A minibinder against an N-acetyltransferase domain-containing protein

An arginine projects from a helix of this N-acetyltransferase domain-containing protein, amid a site where basic side chains border a hydrophobic patch running onto the neighboring strands. The binder has 67 residues and meets the site with its second and third helices and its C-terminal loop. All structures and outcomes here come from computation, so they are plausible expectations that no experiment has checked.

Target sequence: MTDIPGDIDFAPLTVRRLLPEDAELICVHREAMFLEAGGDPATLRVMSEHFRPWLLPRLEDGRYYGFAVLGDGTVAAAIGLMSIEWPPHPAHPQQDQRGYVLNVYVEPAYRRRGLASKLMRLGEAEFTRRGLGFAVLHATEVGRPVYEGLGWDKTAEMAKVLG

Starting binder: SGPPTPEEVEKLLKIAEAGKLSDKEQDELFKRLVRMIRVLNEYSPDKKRVDELFERLVKNMAKAIMN

The predicted pose of the binder on its target:
């Protein structure tokens, strides 16, 4: 969808920081993201039941931060950001933490407008302001081209389900 | 030259806010402003003003994003 100046304008979009009142929004976005990536609904319901109480205190004290894009009286997109503990590492040899991006979600009606890329740039600016030298995320297949276009690189991280 | 001052950041913010820069120029100015604010955040005694300058930058970045 392109921005068309002239006869009929779309409602303007605005950006704000996440607030503790956004806890339900963030939970909904996280579950939707995983459902669209093929996650099992029953598993995701269990995840969400544990994620909500995990999230609330972190929104309250700022350990979980980020931005939301608003349009047409609703949230169009959002991004979560954290500073997570990590031992000094060649990518950040003088730091014991790194940035972590999570819960990047764009509502279907607002897709193909570059909102994910733009939220990622805001997230990178926020990490930079906080002095973080390195950030990571786990990409969905849909998100990978966005992150690669912003200069994010694949790493050698490997994962295994235990049990 | 010395460390950035809040006044220098505000001057550059006004340039960004005027809406006269190309997309590439705007992007480079945003990157510069973020770095300057990071430095201010490390040692400015007026944390409230540094926070306000960053919020203006975020608003300007968001406006450029929405167009």
């Amino acid at each position: 969808m392109t921005d068309i100046p002239g006869d009929i304008d779309f409602a303007p979009l605005t950006v704000r920081r996440l607030l503790p009142e956004d806890a339900e929004l963030i939970c909904v976005h996280r579950e939707a993201m995983f459902l669209e990536a093929g996650g099992d609904p029953a598993t995701l319901r269990v995840m969400s039941e544990h994620f909500r109480p995990w999230l609330l205190p972190r929104l309250e004290d700022g350990r979980y931060y980020g931005f939301a894009v608003l349009g047409d009286g609703t949230v169009a997109a959002a991004i979560g950001l954290m500073s997570i503990e990590w031992p000094p590492h060649p990518a950040h040899p003088q730091q014991d933490q790194r940035g972590y991006v999570l819960n990047v979600y764009v509502e279907p009606a607002y897709r193909r407008r570059g909102l994910a890329s733009k939220l990622m740039r805001l997230g990178e600016a926020e990490f930079t302001r906080r002095g973080l030298g390195f950030a990571v995320l786990h990409a969905t297949e849909v998100g990978r081209p966005v992150y690669e276009g912003l200069g994010w690189d694949k790493t050698a991280e490997m994962a295994k389900v235990l049990g | 030259s010395g460390p950035p001052t809040p006044e220098e950041v505000e001057k550059l913010l006004k340039i960004a806010e005027a809406g006269k820069l190309s997309d590439k120029e705007q992007d480079e100015l945003f990157k510069r402003l973020v770095r300057m604010i990071r430095v201010l955040n490390e040692y400015s005694p007026d944390k409230k003003r540094v926070d306000e300058l960053f919020e203006r930058l975020v608003k300007n970045m968001a406006k450029a994003i929405m167009n």

At the start, binder Asp27 pairs with that arginine, Arg121, and binder Glu55 with target Arg17. Binder Phe54, Val58, Met61 and Ile65 cover nonpolar surface that includes target Phe67, Leu122 and Ala125. Mutations are always in the binder, and each variant is built on and compared with the reference, the best design so far.

A64E, in the C-terminal loop, leaves predicted binding about the same. Alanine only grazes target Lys118, whereas glutamate forms salt bridges with it and Arg121. Exposed charge pairs often gain little over contact with water, which may apply here. The starting design remains the reference.

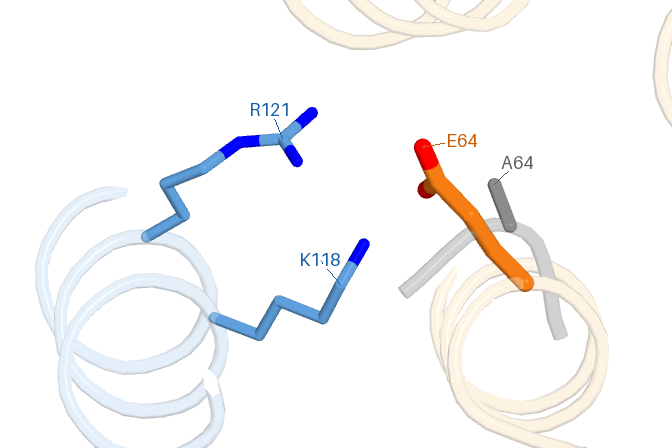
A64E beside target Lys118 and Arg121, with the old side chain gray, the new one orange and target residues blue. Each close-up shows one of several predicted models, with close polar atoms joined by dashes; the text counts only contacts that most of the models share.

R38L, in the second helix, gives a poorer predicted binder and is dropped. Arginine rests against target Thr128 and Gly131, where the helix gives way to a loop. With leucine the binder has no reliable placement, perhaps because this polar edge suits a longer, polar side chain.

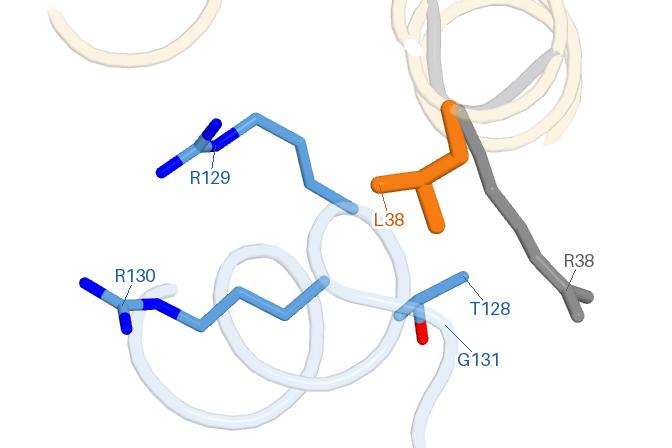
R38L laid onto the earlier pose, near target Thr128, Arg129 and Gly131.

D51E with M66N makes a better predicted binder, and both are kept. Position 51, in the third helix, only brushes target Arg129 with either acid. In the loop, asparagine retains methionine's contact with target Leu13, adds Pro12 and hydrogen-bonds to the Leu13 backbone. That suggests M66N matters more, though this variant cannot separate the two.

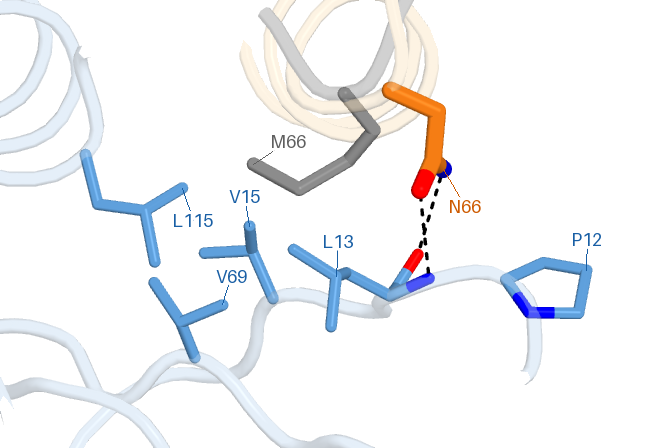
M66N among target Pro12, Leu13, Val15, Val69 and Leu115.

Combining K31R and R38F yields a poorer predicted binder, so neither is retained. Binder Lys31 sits near the like charge of target Arg121, which arginine would not relieve, while phenylalanine replaces the arginine lying against target Thr128. The modelled complex is too uncertain to show which mutation is responsible.

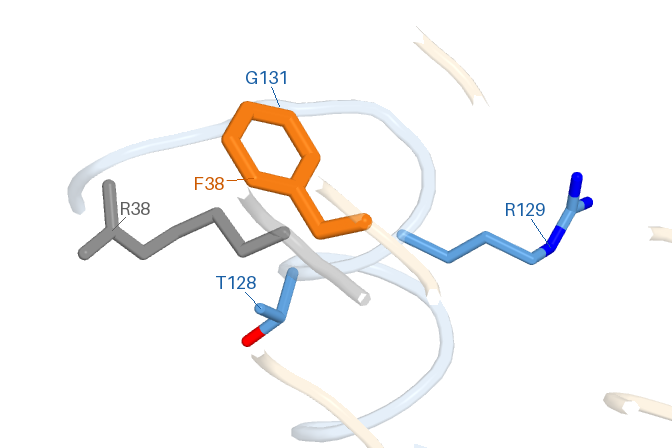
R38F with target Thr128, Arg129 and Gly131.

The variant carrying N66W and N67D is a poorer predicted binder and is set aside. In the reference, Asn66 hydrogen-bonds to the target's Leu13 backbone, and the Asn67 backbone to target Lys118. A bulky ring and an added charge may upset this arrangement, but no dependable pose emerges to confirm it.

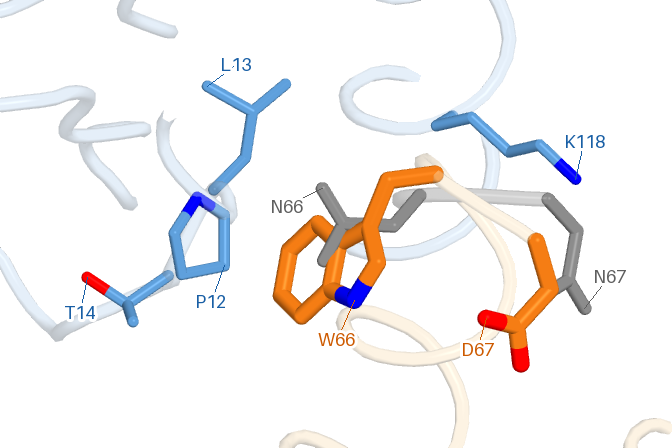
N66W and N67D near target Pro12, Leu13, Thr14 and Lys118.

M61A, in the third helix, produces a far better predicted binder and becomes the reference. Methionine spans target Arg121, Leu122 and Ala125, while alanine touches only Leu122. The binder shifts, giving up some contact with target Val15 and Val69, but its Phe30 settles on Leu122 and Ala125 and its Asp23 pairs with Lys118. The smaller residue probably lets the second helix seat more fully.

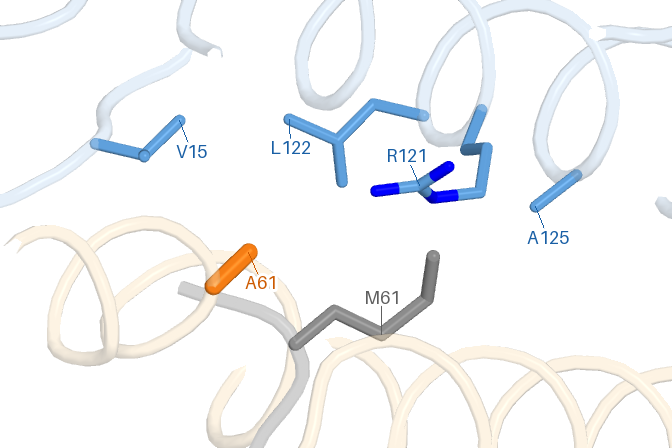
M61A facing target Val15, Arg121, Leu122 and Ala125.

With Q26E and A64E together, the design is a far poorer predicted binder, and the reference stands. Binder Gln26 has no lasting partner, and Ala64 only skims target Lys118. Acids would seem to suit this basic surface, yet the variant cannot be placed reliably. The contacts do not explain why.

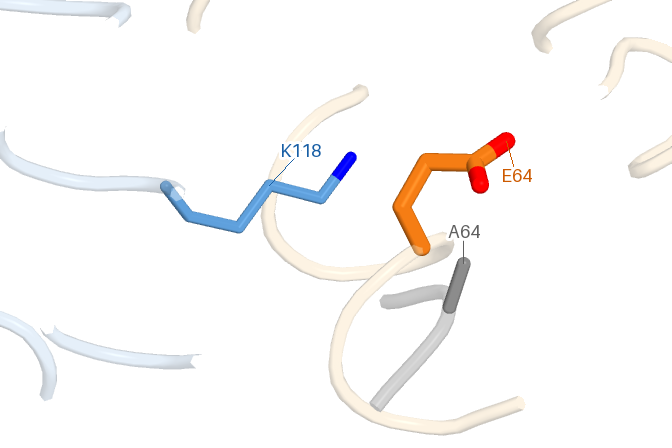
A64E next to target Lys118.

N66D gives a much poorer predicted binder and is discarded. Asn66 makes no consistent contact in this reference, and the variant has no well-defined pose. Aspartate is about the same size, so its charge or the loss of the amide's hydrogen-bond donor may be the cause.

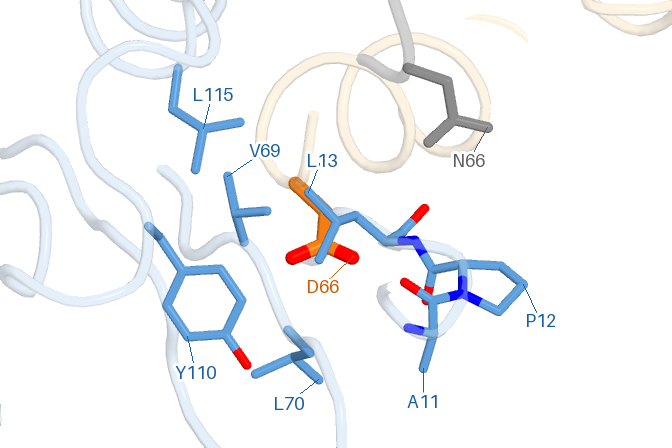
N66D laid onto the earlier pose, with target residues including Pro12, Leu13 and Leu115.

K59E, in the third helix, is about as good a predicted binder as the reference and is not adopted. A backbone hydrogen bond between position 59 and target Val15 disappears as the pose shifts. Binder Arg38 gains one to the backbone of target Leu132, and such exchanges may cancel out.

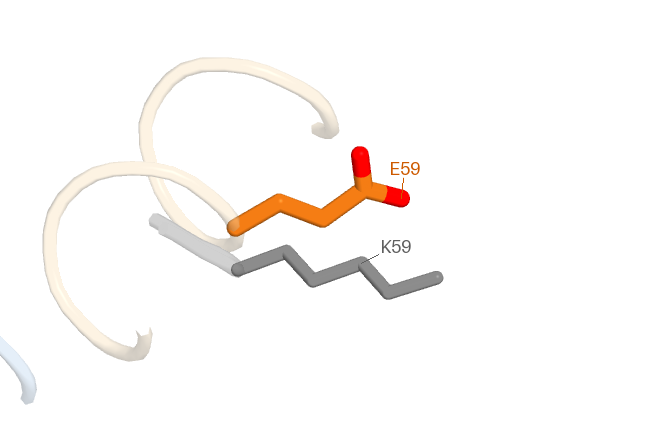
K59E with the old binder laid onto the new pose and no target residue close enough to draw.

A62L plus A64D results in a better predicted binder, and both carry forward. Where Ala62 touches only target Leu13, leucine also reaches Val15, Val69 and Lys118. Asp64 turns a glancing contact with that lysine into a salt bridge. On this evidence, either the extra nonpolar contact or the charge pair could account for the gain.

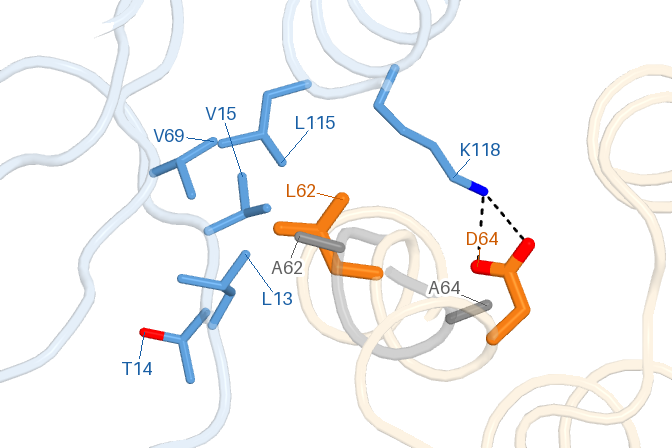
A62L and A64D with target Leu13, Val15, Val69 and Lys118.

N66M, which restores the starting residue, makes a far poorer predicted binder, so asparagine stays. In this reference Asn66 again lies against target Pro12 and Leu13 and bonds to the Leu13 backbone. Methionine cannot donate that bond and touches target Phe10 instead. Binder Asp23 also loses its salt bridges to Lys118 and Arg121, suggesting that the loop influences how the whole binder sits.

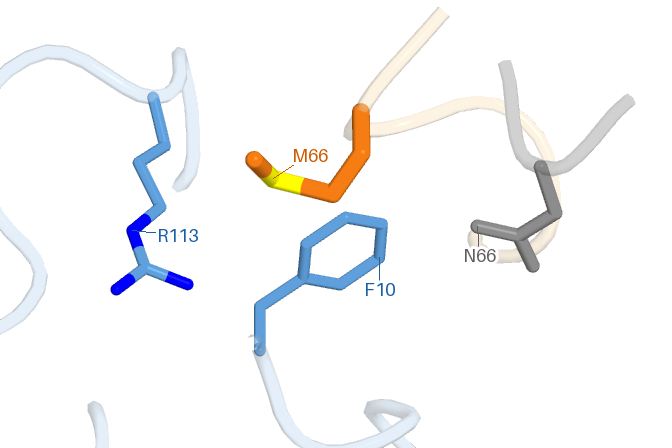
N66M near target Phe10 and Arg113, with the old binder laid onto the new pose.

F54S, in the third helix, is a much poorer predicted binder and goes no further. The phenyl ring covers target Ala125 and Arg129, but serine reaches only Arg129. The pose moves and binder Asp23 loses its salt bridges. The target's small alanine probably leaves room that a large nonpolar partner fills best.

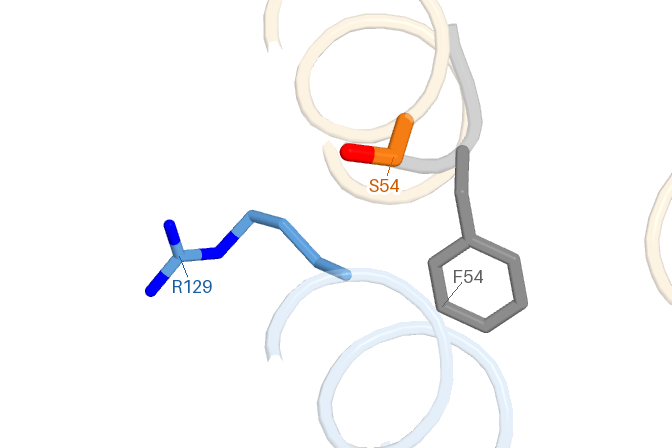
F54S beside target Arg129, with the old binder laid onto the new pose.

Pairing R38K with D64Y gives a far poorer predicted binder, and neither is kept. Lysine still touches target Thr128 but lacks arginine's hydrogen bond to its backbone. Tyrosine gives up the salt bridge to target Lys118 and finds no steady replacement, while binder Asp23 loses its charge pairs too. Either mutation could be responsible.

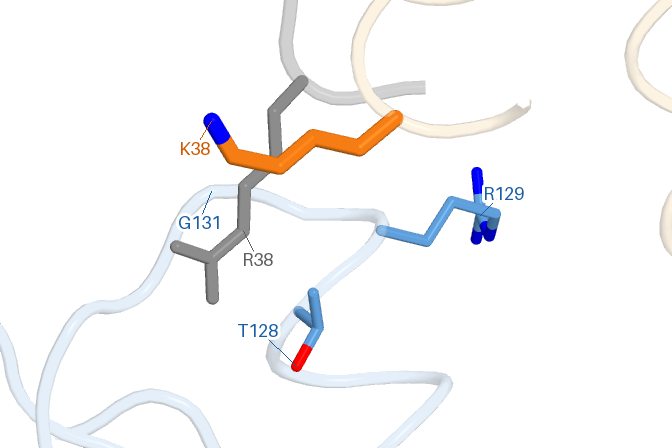
R38K near target Thr128, Arg129 and Gly131, with the old binder laid onto the new pose.

N41E together with L62A is a far poorer predicted binder, leaving the reference unchanged. Asn41, in the loop after the second helix, has no regular partner, whereas glutamate forms a salt bridge with target Arg129. Of leucine's contacts, Ala62 retains only target Val15, and binder Asp23 parts from Lys118 and Arg121. The new charge pair evidently does not make up for what is lost.

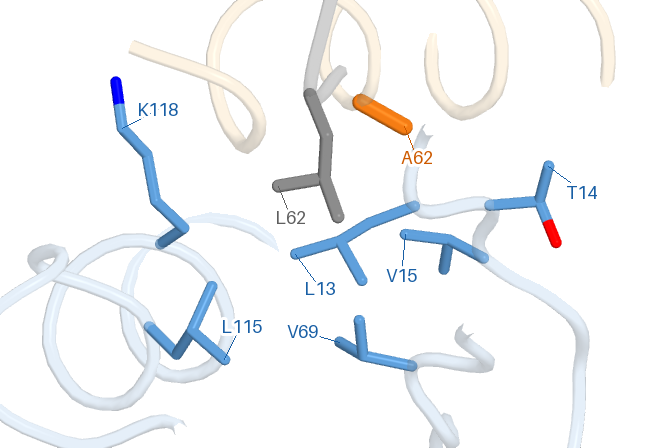
L62A among target Leu13, Val15, Val69 and Lys118.

A61L yields a poorer predicted binder, so alanine is retained. Leucine keeps contact with target Leu122 and reaches Val15 and Lys118, but the backbone hydrogen bond from position 61 to Lys118 is gone. As with methionine, bulk here seems to hinder the fit even though it touches more of the target.

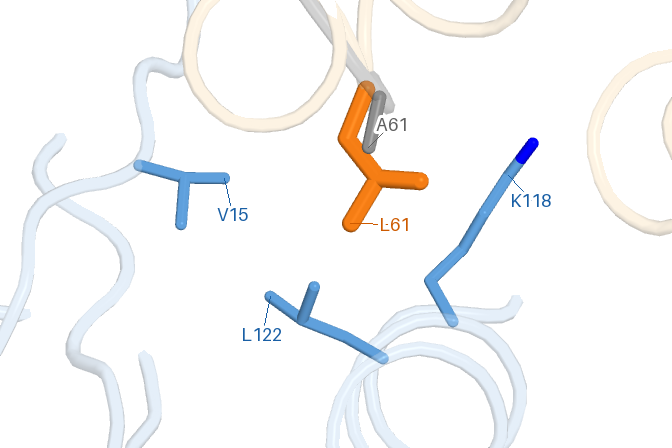
A61L against target Val15, Lys118 and Leu122.

L62A on its own gives a better predicted binder and becomes the reference. Alanine touches only target Leu13, and binder Asn66 loses its contacts. In return, binder Val58 meets target Val15, Lys59 regains its backbone bond to that valine, and binder Gln26 hydrogen-bonds to Lys118. Less bulk may let the third helix lie closer to the strand. By comparison, the earlier gain from A62L with A64D traces to A64D, and the loss from N41E with L62A to N41E.

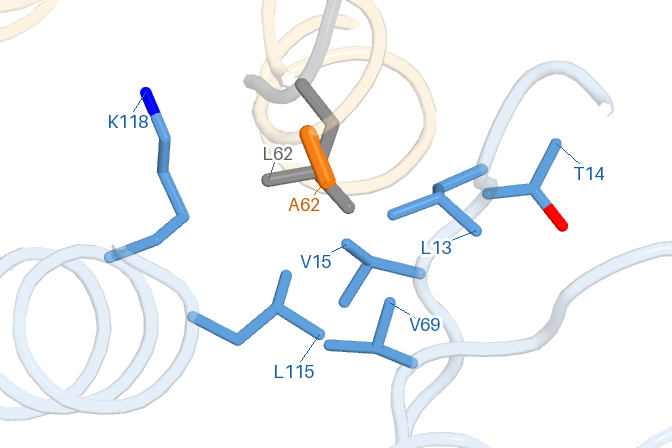
L62A with target Leu13, Val15, Val69 and Lys118.

N67M, at the C-terminus, is a much poorer predicted binder and is not taken up. Asn67 has no stable contact in the reference, and the variant finds no convincing placement, so the contacts offer no explanation.

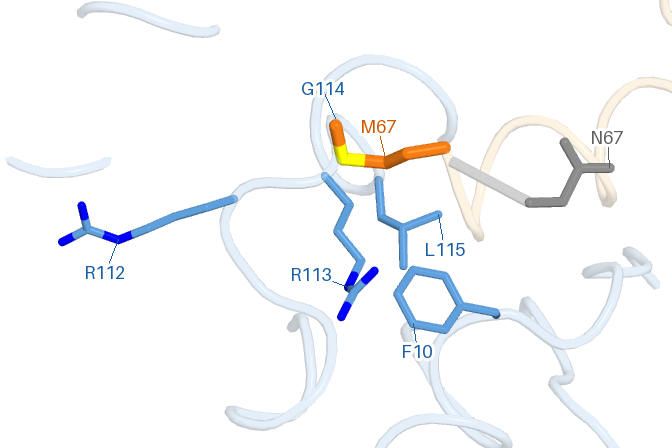
N67M laid onto the earlier pose, near target Phe10, Arg113, Gly114 and Leu115.

The best design overall carries D51E, M61A, A64D and M66N, and is a far better predicted binder than the start, with a confidently modelled interface.

Final binder: SGPPTPEEVEKLLKIAEAGKLSDKEQDELFKRLVRMIRVLNEYSPDKKRVEELFERLVKNAAKDINN

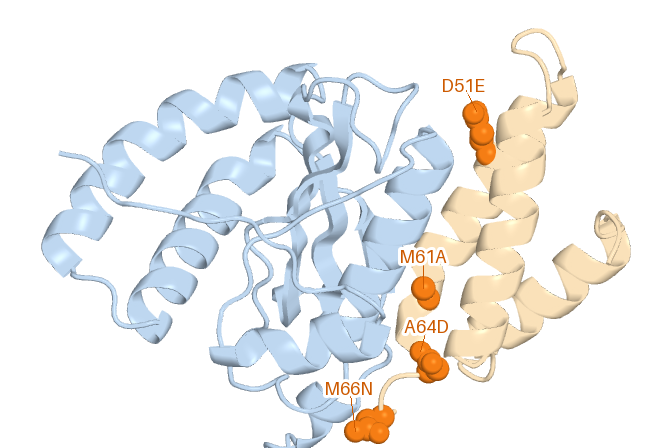
The final complex, with the target pale blue, the binder pale orange and side chains that differ from the start as orange spheres.

The predictions favor a binder that meets the target's basic residues with well-placed acids: Asp23 and Asp27 at Arg121, Asp23 and Asp64 at Lys118, and Glu55 at Arg17. Beside these, binder Phe30, Phe54 and Val58 cover the patch formed by target Leu122, Ala125, Val15 and Phe67. Binder Val34 and Ile37 lie against Arg129 at one end, and binder Ile65 against Leu13 and Leu115 at the other. Among the residues compared, the modelled preference is for a large ring at 54, alanine at 61 and 62, arginine at 38, and asparagine at 66 and 67, although neither asparagine has a steady contact in the final complex.

The predictions disfavor bulk at 61 and 62, a small polar residue at 54, and large hydrophobic replacements at 38, 66 or 67. Nor do they reward acids everywhere: glutamate at 41 and aspartate at 66 are costly, and glutamate at 64 brings no gain. On this target, how the two helices sit together appears to matter more than how much any one side chain touches.